# Side-chain substitutions in a nanobody against a Bacillota nuclease-domain protein

The target is a Phage-Barnase-EndoU-ColicinE5/D-RelE like nuclease 3 domain-containing protein from Bacillota, or possibly one domain of it.

Target sequence: MQIVGSLSENIINLFNLSYEKDSKILLTKDRKKHMLKHKNEFSDFEKTYSRIDEIIQNPDFVGMHPSGESIEFIKRLDETVLVAVRLNKNLNVKTMYVISETKLNNYVKSGRTKKIVL

Starting nanobody, numbered sequentially along the chain: QWQLVESGGGLVQAGGSLRLSCTASGFTVRINIMGWYRQTAGNEREWVAFIDDVGDTDYADSVKGRFTISRDNAKNTVYLQMNSLKPEDTAVYYCAAVRYEVTATRYRPTKYWGQGTPVTVSS

Folding the sequences together gives this model.
Amino acid sequence: MQIVGSLSENIINLFNLSYEKDSKILLTKDRKKHMLKHKNEFSDFEKTYSRIDEIIQNPDFVGMHPSGESIEFIKRLDETVLVAVRLNKNLNVKTMYVISETKLNNYVKSGRTKKIVL
Amino acid sequence: QWQLVESGGGLVQAGGSLRLSCTASGFTVRINIMGWYRQTAGNEREWVAFIDDVGDTDYADSVKGRFTISRDNAKNTVYLQMNSLKPEDTAVYYCAAVRYEVTATRYRPTKYWGQGTPVTVSS
């Protein structure tokens, strides 16, 4: 089990979440096995996997799954990467995969995803 | 006025299949995020599946590989094909339309519900 980030006050306020500031986001080794089904989407899966903390802590876009049960951190790296985090008691990383620019644009248009503006 | 009407529920033996339908009137399923939820007595509604406006789908872990959501835009209808049914799939199934309220002060999806269709899976 590995800590890969924390919920910033900005994210908590944006989604009106009931977590404490700096609540830890966790990544278990079993979730890596799940993510490996997406391996061929990445130019270098292991390189991107090692940067999950960067994606969570400094995303280019954030969003919420339509179910309301997870938040989505998106960052443009070698490819555009989405990291989903479950809004459960432990704040566990659910999955990581590549999204196309077309899909990202559709998410922004639908309201699912919002660009982070500094 | 808009409406979502579910149909296709019923009683089925474990291991069996059902296909649920949700027909929309007053709005177009193609341009919305559409989904299915289910609810057992005494519990909150549980997300099952979504299909977005470009046809991409997502599923709850408990149904992945067994359930398939699809859409027929000509009929303004969304389907849930449920295979390999288990007694724990027994619930009232609700069709939902999901919108993100971009003008709201909070960034959360809003859900609009049908009336529900009951499904019972006997062992």
């Amino acid at each position: 089990m590995q800590i890969v980030g924390s919920l910033s006050e900005n994210i908590i306020n944006l989604f009106n979440l009931s977590y404490e500031k700096d609540s830890k986001i966790l990544l278990t080794k079993d979730r890596k096995k799940h993510m490996l089904k997406h391996k061929n989407e990445f130019s270098d899966f292991e390189k991107t996997y090692s940067r999950i903390d960067e994606i969570i802590q400094n995303p280019d876009f954030v969003g919420m799954h339509p179910s309301g049960e997870s938040i989505e951190f998106i960052k443009r790296l070698d490819e555009t990467v989405l990291v989903a985090v479950r809004l459960n008691k432990n704040l566990n990383v659910k999955t990581m995969y590549v999204i196309s620019e077309t899909k990202l644009n559709n998410y922004v248009k639908s309201g699912r995803t919002k660009k982070i503006v500094l | 006025q808009w409406q979502l009407v579910e149909s296709g529920g019923g009683l089925v033996q474990a291991g069996g299949s059902l296909r649920l339908s949700c027909t929309a009137s007053g709005f177009t399923v193609r341009i919305n995020i559409m989904g299915w939820y289910r609810q057992t007595a005494g519990n909150e509604r549980e997300w099952v599946a979504f299909i977005d406006d470009v046809g991409d789908t997502d599923y709850a872990d408990s149904v992945k590989g067994r359930f398939t959501i699809s859409r027929d835009n000509a009929k303004n209808t969304v389907y849930l094909q449920m295979n390999s049914l288990k007694p724990e799939d027994t619930a009232v199934y609700y069709c939902a339309a999901v919108r993100y309220e971009v003008t709201a002060t909070r960034y959360r999806p809003t859900k609009y519900w049908g009336q529900g269709t009951p499904v019972t899976v006997s062992s």

All structures and outcomes here are computed predictions, not laboratory measurements.

## 1. D56L

The starting design is the first baseline. In its CDR2, D56 forms a salt bridge with target K103. With leucine there, predicted binding is far weaker, and the mutant is dropped. The model cannot place it reliably on the target, so a need for charge or polarity here is only an inference.

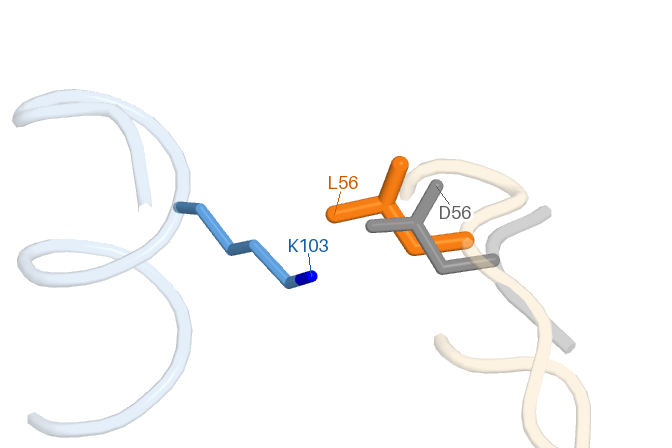
D56L near target K103, with the old side chain gray, the new one orange and target residues blue. Throughout, dashed lines are the polar contacts of just the one model drawn; the text follows the consensus of the predictions, so the two can differ.

## 2. R108Y

Tyrosine replaces R108 of CDR3, which hydrogen-bonds to the backbone of target F15 and rests against target M64. Predicted binding hardly changes, so the baseline stands. The tyrosine finds no lasting contact, suggesting that the arginine's contacts contribute little.

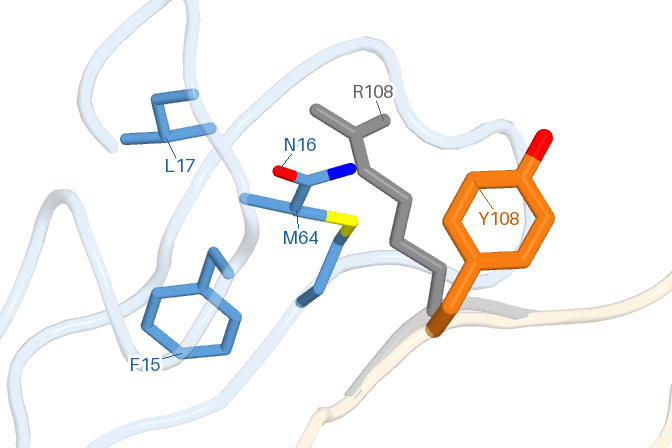
R108Y with target F15, N16, L17 and M64.

## 3. P109M

This mutant puts methionine in place of CDR3's P109, which lies against target M64 and P66. It is expected to be a stronger binder and becomes the baseline.

Methionine keeps both contacts and reaches target G68, so a longer, more flexible residue may fit this stretch better. Elsewhere, binder Y37 and V102 gain contacts while binder Y107 loses some, so rearrangement could also contribute.

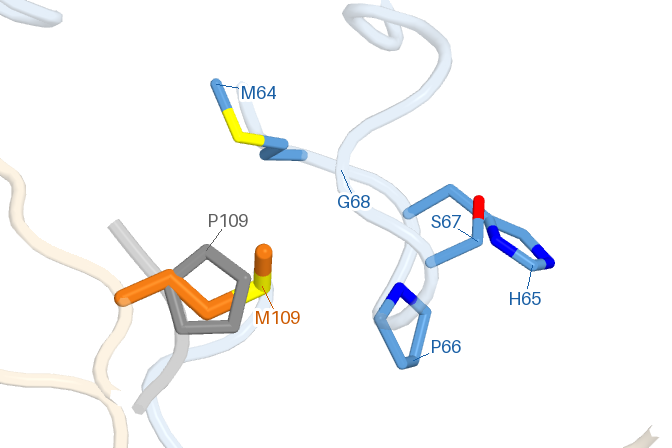
P109M beside target residues M64 through G68.

## 4. Y100M and V102Q

Two CDR3 residues change together. Y100 hydrogen-bonds to the backbone of target M64 and touches target G111 and R112, while V102 meets target G111 and K114. The pair is expected to hurt and is not kept.

Glutamine adds hydrogen bonds to the target backbone at G111 and T113. Methionine retains packing but lacks the bond to M64. That loss is a plausible cause, although the two effects cannot be separated.

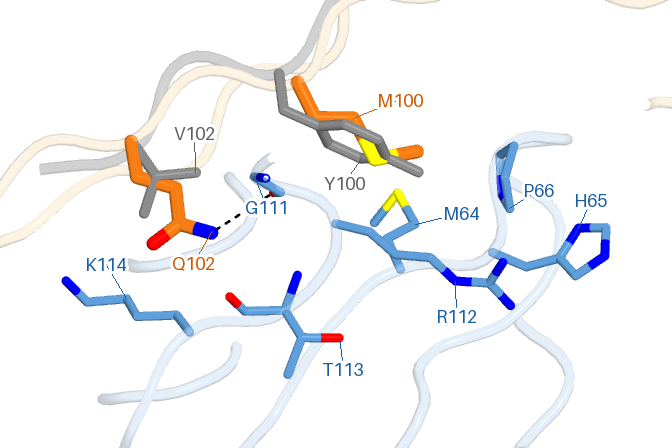
Y100M and V102Q with target M64 through P66 and G111 through K114.

## 5. D58E

D58 in CDR2, hydrogen-bonded to target H65, is lengthened to glutamate. By the model, this mutant is more likely to bind, and it is carried forward.

E58 keeps the hydrogen bond and adds a salt bridge with target R112. One extra methylene probably lets the same negative charge reach both partners.

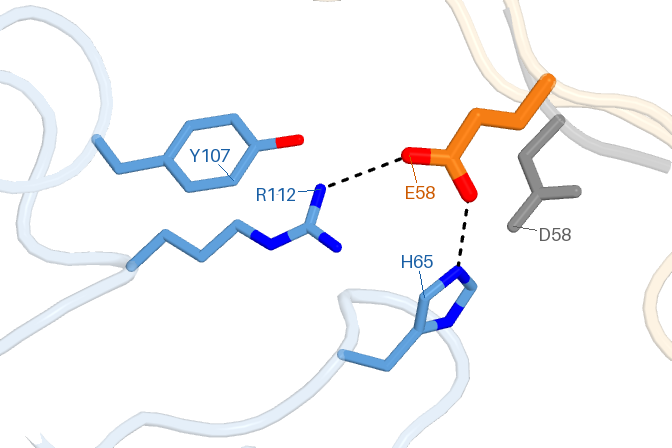
D58E with target H65, Y107 and R112.

## 6. E58F and R108P

Phenylalanine replaces binder E58, the partner of target H65 and R112. Proline replaces binder R108, which now bonds to the backbone of target L14 and touches target N16. The mutant is expected to be a much weaker binder and is discarded.

No dependable complex emerges. Losing the carboxylate could be responsible, as could a proline constraining CDR3.

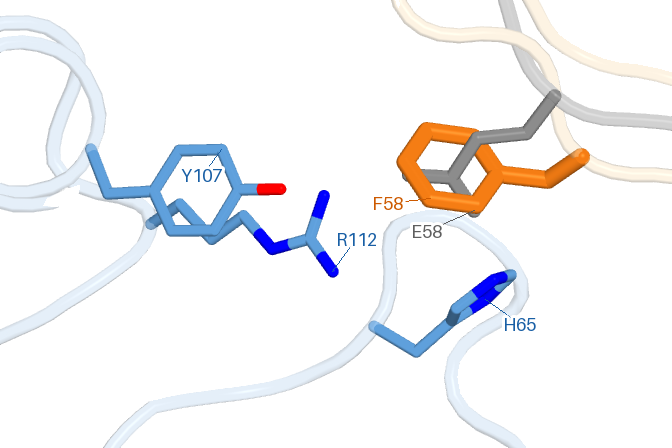
E58F with target H65, Y107 and R112.

## 7. Y107M

Methionine replaces the binder's Y107, a CDR3 residue that contacts target L14, F15, G63, M64 and R112. Predicted binding stays about level, and tyrosine is retained.

Methionine sits against target L14, F15 and T113 and preserves a backbone-to-backbone hydrogen bond with L14. That bond and a sizeable hydrophobic side chain may be all this position needs.

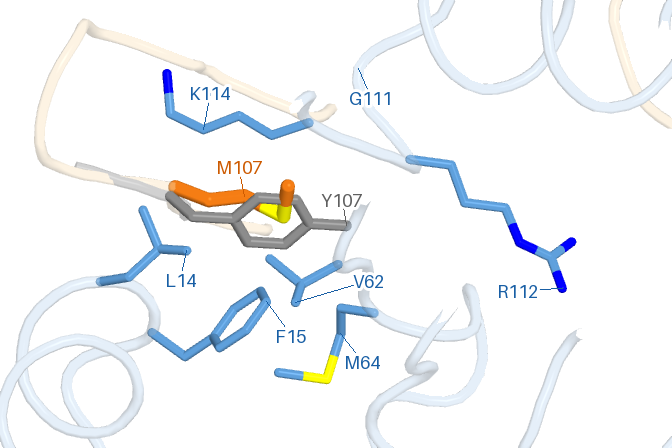
Binder Y107M among target residues including L14, F15, M64 and R112.

## 8. Y100A

Binder Y100, which spans from the backbone of target M64 to target G111 and R112, is shortened to alanine. The model finds this mutant far less likely to bind, so the baseline holds.

Alanine touches only target G111, and binder V98, A104 and Y107 each lose a contact, though Y107 also gains one. This single substitution suggests that the tyrosine both links two target segments and supports the surrounding loop.

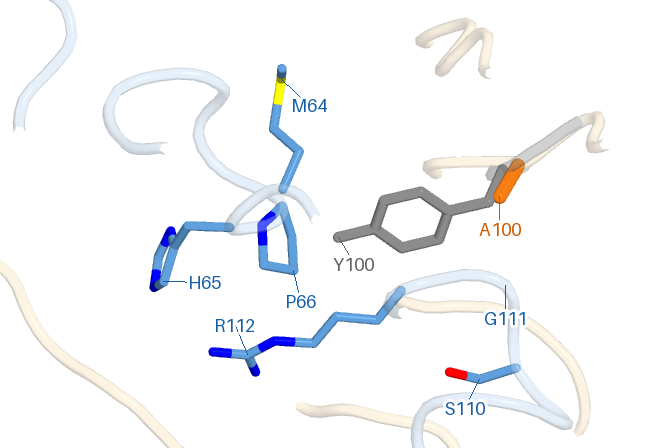
Y100A with target M64 through P66 and S110 through R112.

## 9. V29F and V54F

Two valines become phenylalanines. V29 in CDR1 has no consistent contact with the target, and V54 in CDR2 only grazes target N106. Predicted binding is stronger, and both substitutions enter the baseline.

F54 lies against target N106 and K109, while F29 still lacks a steady partner. Binder N32 gains a hydrogen bond to the backbone of target S110. The F54 ring may cover surface that valine cannot reach, but neither substitution is tested alone, and F29 could act indirectly through CDR1.

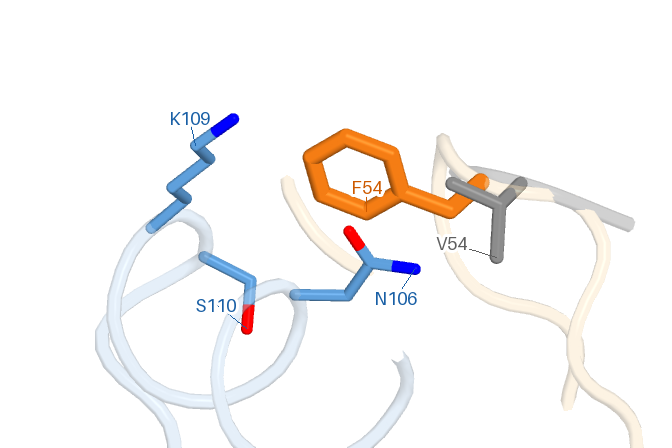
V54F with target N106, K109 and S110.

## 10. K111Q

Glutamine takes the place of K111 in CDR3, which hydrogen-bonds to the backbone of target S67. The substitution is expected neither to help nor to hurt, and it is left out. Glutamine bonds to the backbone of target P66 and S67, suggesting that a hydrogen-bond donor serves here without a positive charge.

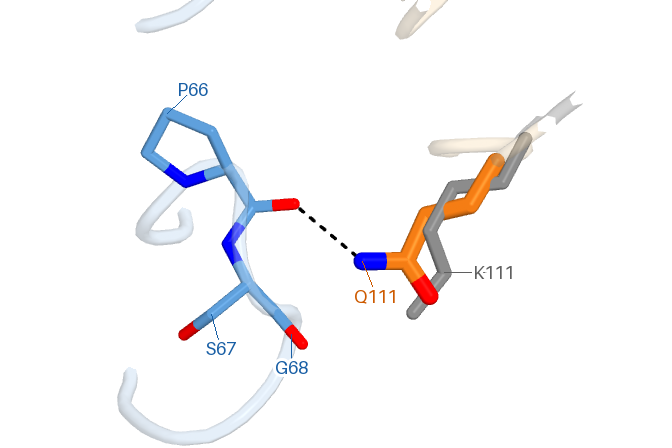
K111Q beside target P66, S67 and G68.

## 11. M109Q

Binder M109, now resting on target M64 and P66, becomes glutamine. By the model, binding is about as likely as before, and methionine stays.

Glutamine preserves the packing and adds hydrogen bonds to the target backbone at H65, P66 and G68. These may only repay the cost of stripping water from its amide.

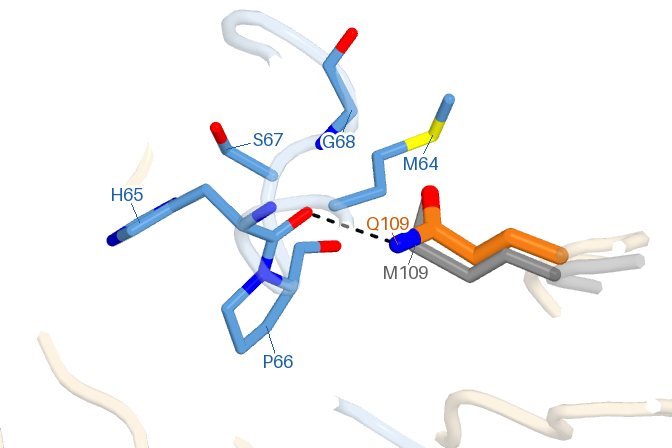
M109Q beside target residues M64 through G68.

## 12. F50G

F50 in CDR2 covers target H65, P66 and S67, and glycine removes its whole side chain. Predicted binding is essentially unchanged, and the baseline keeps F50.

Glycine makes no stable contact, while binder Y37 gains a hydrogen bond to the backbone of target P66. This may compensate, but the contacts do not clearly explain why the ring is dispensable.

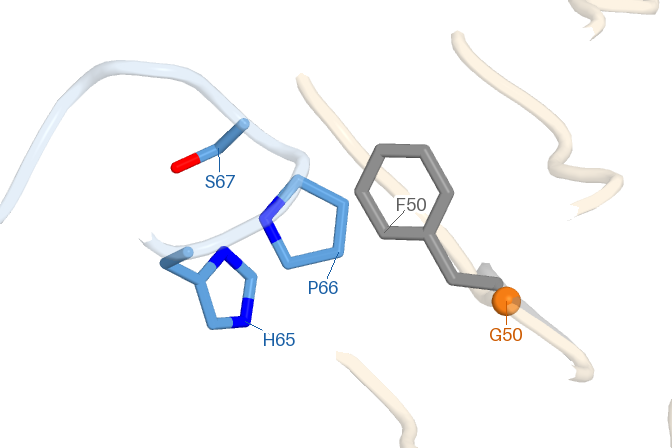
F50G with target H65, P66 and S67.

## 13. E58D and M109R

Binder E58, paired with target H65 and R112, reverts to aspartate. Binder M109, against target M64 and P66, becomes arginine. This mutant is expected to be a weaker binder and is set aside.

Aspartate loses the R112 salt bridge. Arginine contacts target M64 and P66 through G68, while binder K111 loses its bond to target S67. Given mutant 5, the shorter acid could account for the decline, even though binder D56 regains its salt bridge. The arginine's own effect remains unknown.

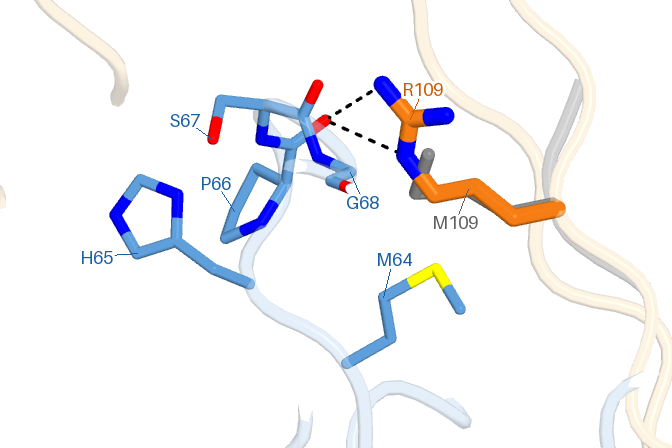
M109R beside target residues M64 through G68.

## 14. F50L and Y100Q

Leucine replaces binder F50, which lies over target H65 through S67. Glutamine replaces binder Y100, which contacts target M64, G111 and R112. Predicted binding is weaker, so neither is adopted.

Leucine touches only target P66. Glutamine keeps the M64 backbone bond and meets target P66 and R112, but not G111. Since position 50 tolerates glycine, losing the tyrosine ring is the likelier cause, though this pair does not isolate it.

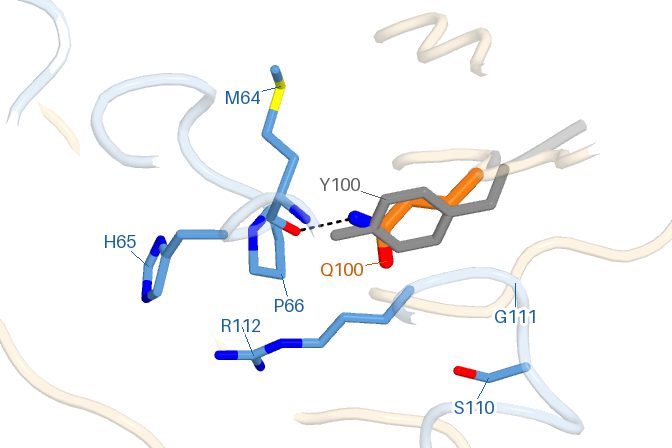
Y100Q with target M64 through P66 and S110 through R112.

## 15. D56E

In this baseline, binder D56 only brushes target K103 and N106. Changing it to glutamate leaves predicted binding about the same, so aspartate remains.

Glutamate packs against both residues and hydrogen-bonds to N106. Taken with mutant 1, this suggests that acidic or polar character matters more here than any particular contact.

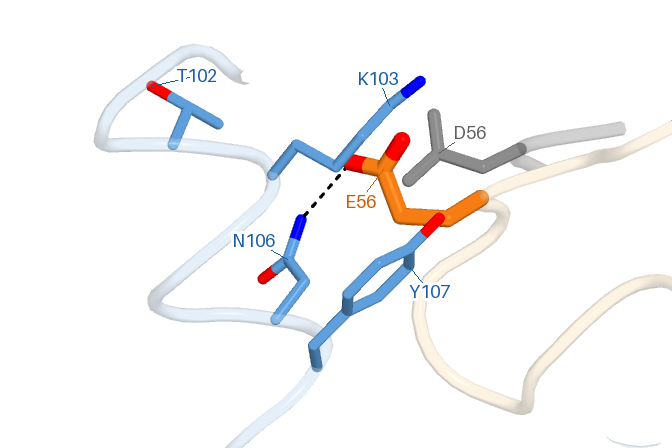
D56E with target T102, K103, N106 and Y107.

## What the predictions favor

The best design carries V29F, V54F, D58E and P109M. It is expected to be a far stronger binder than the start, and its interface is modelled with confidence.

Final sequence: QWQLVESGGGLVQAGGSLRLSCTASGFTFRINIMGWYRQTAGNEREWVAFIDDFGDTEYADSVKGRFTISRDNAKNTVYLQMNSLKPEDTAVYYCAAVRYEVTATRYRMTKYWGQGTPVTVSS

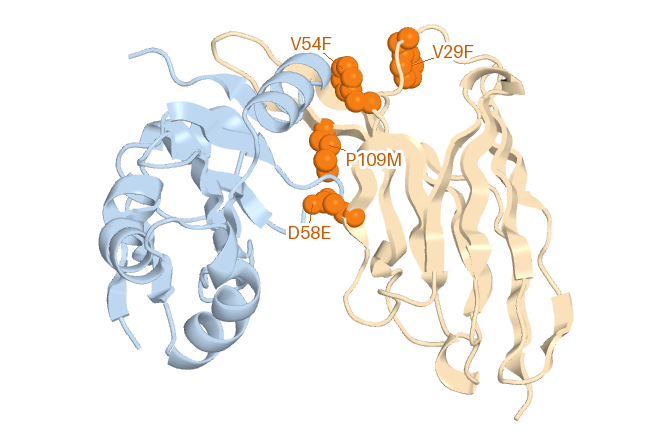
The final complex, with the target pale blue, the binder pale orange and side chains that differ from the start as orange spheres.

The predictions favor a binder that engages both the target's M64 to G68 stretch and its segment around R112. Two binder residues bridge them: tyrosine at 100, which combines a ring with a hydrogen bond, and glutamate at 58, which is long enough to reach target H65 and R112. At binder position 109, flexible methionine or glutamine is preferred to proline. Phenylalanines at 29 and 54 are favored as a pair, with F54 lying against a target helix.

Binder position 56 accepts either acid, and 107 accepts tyrosine or methionine against target L14 and F15. Positions 50, 108 and 111 each tolerate the one substitution tested there alone, without predicted gain. The model argues against leucine at 56, against shortening or removing the acid at 58, and against replacing Y100, especially with a small residue. Extra hydrogen bonds alone do not reliably strengthen predicted binding.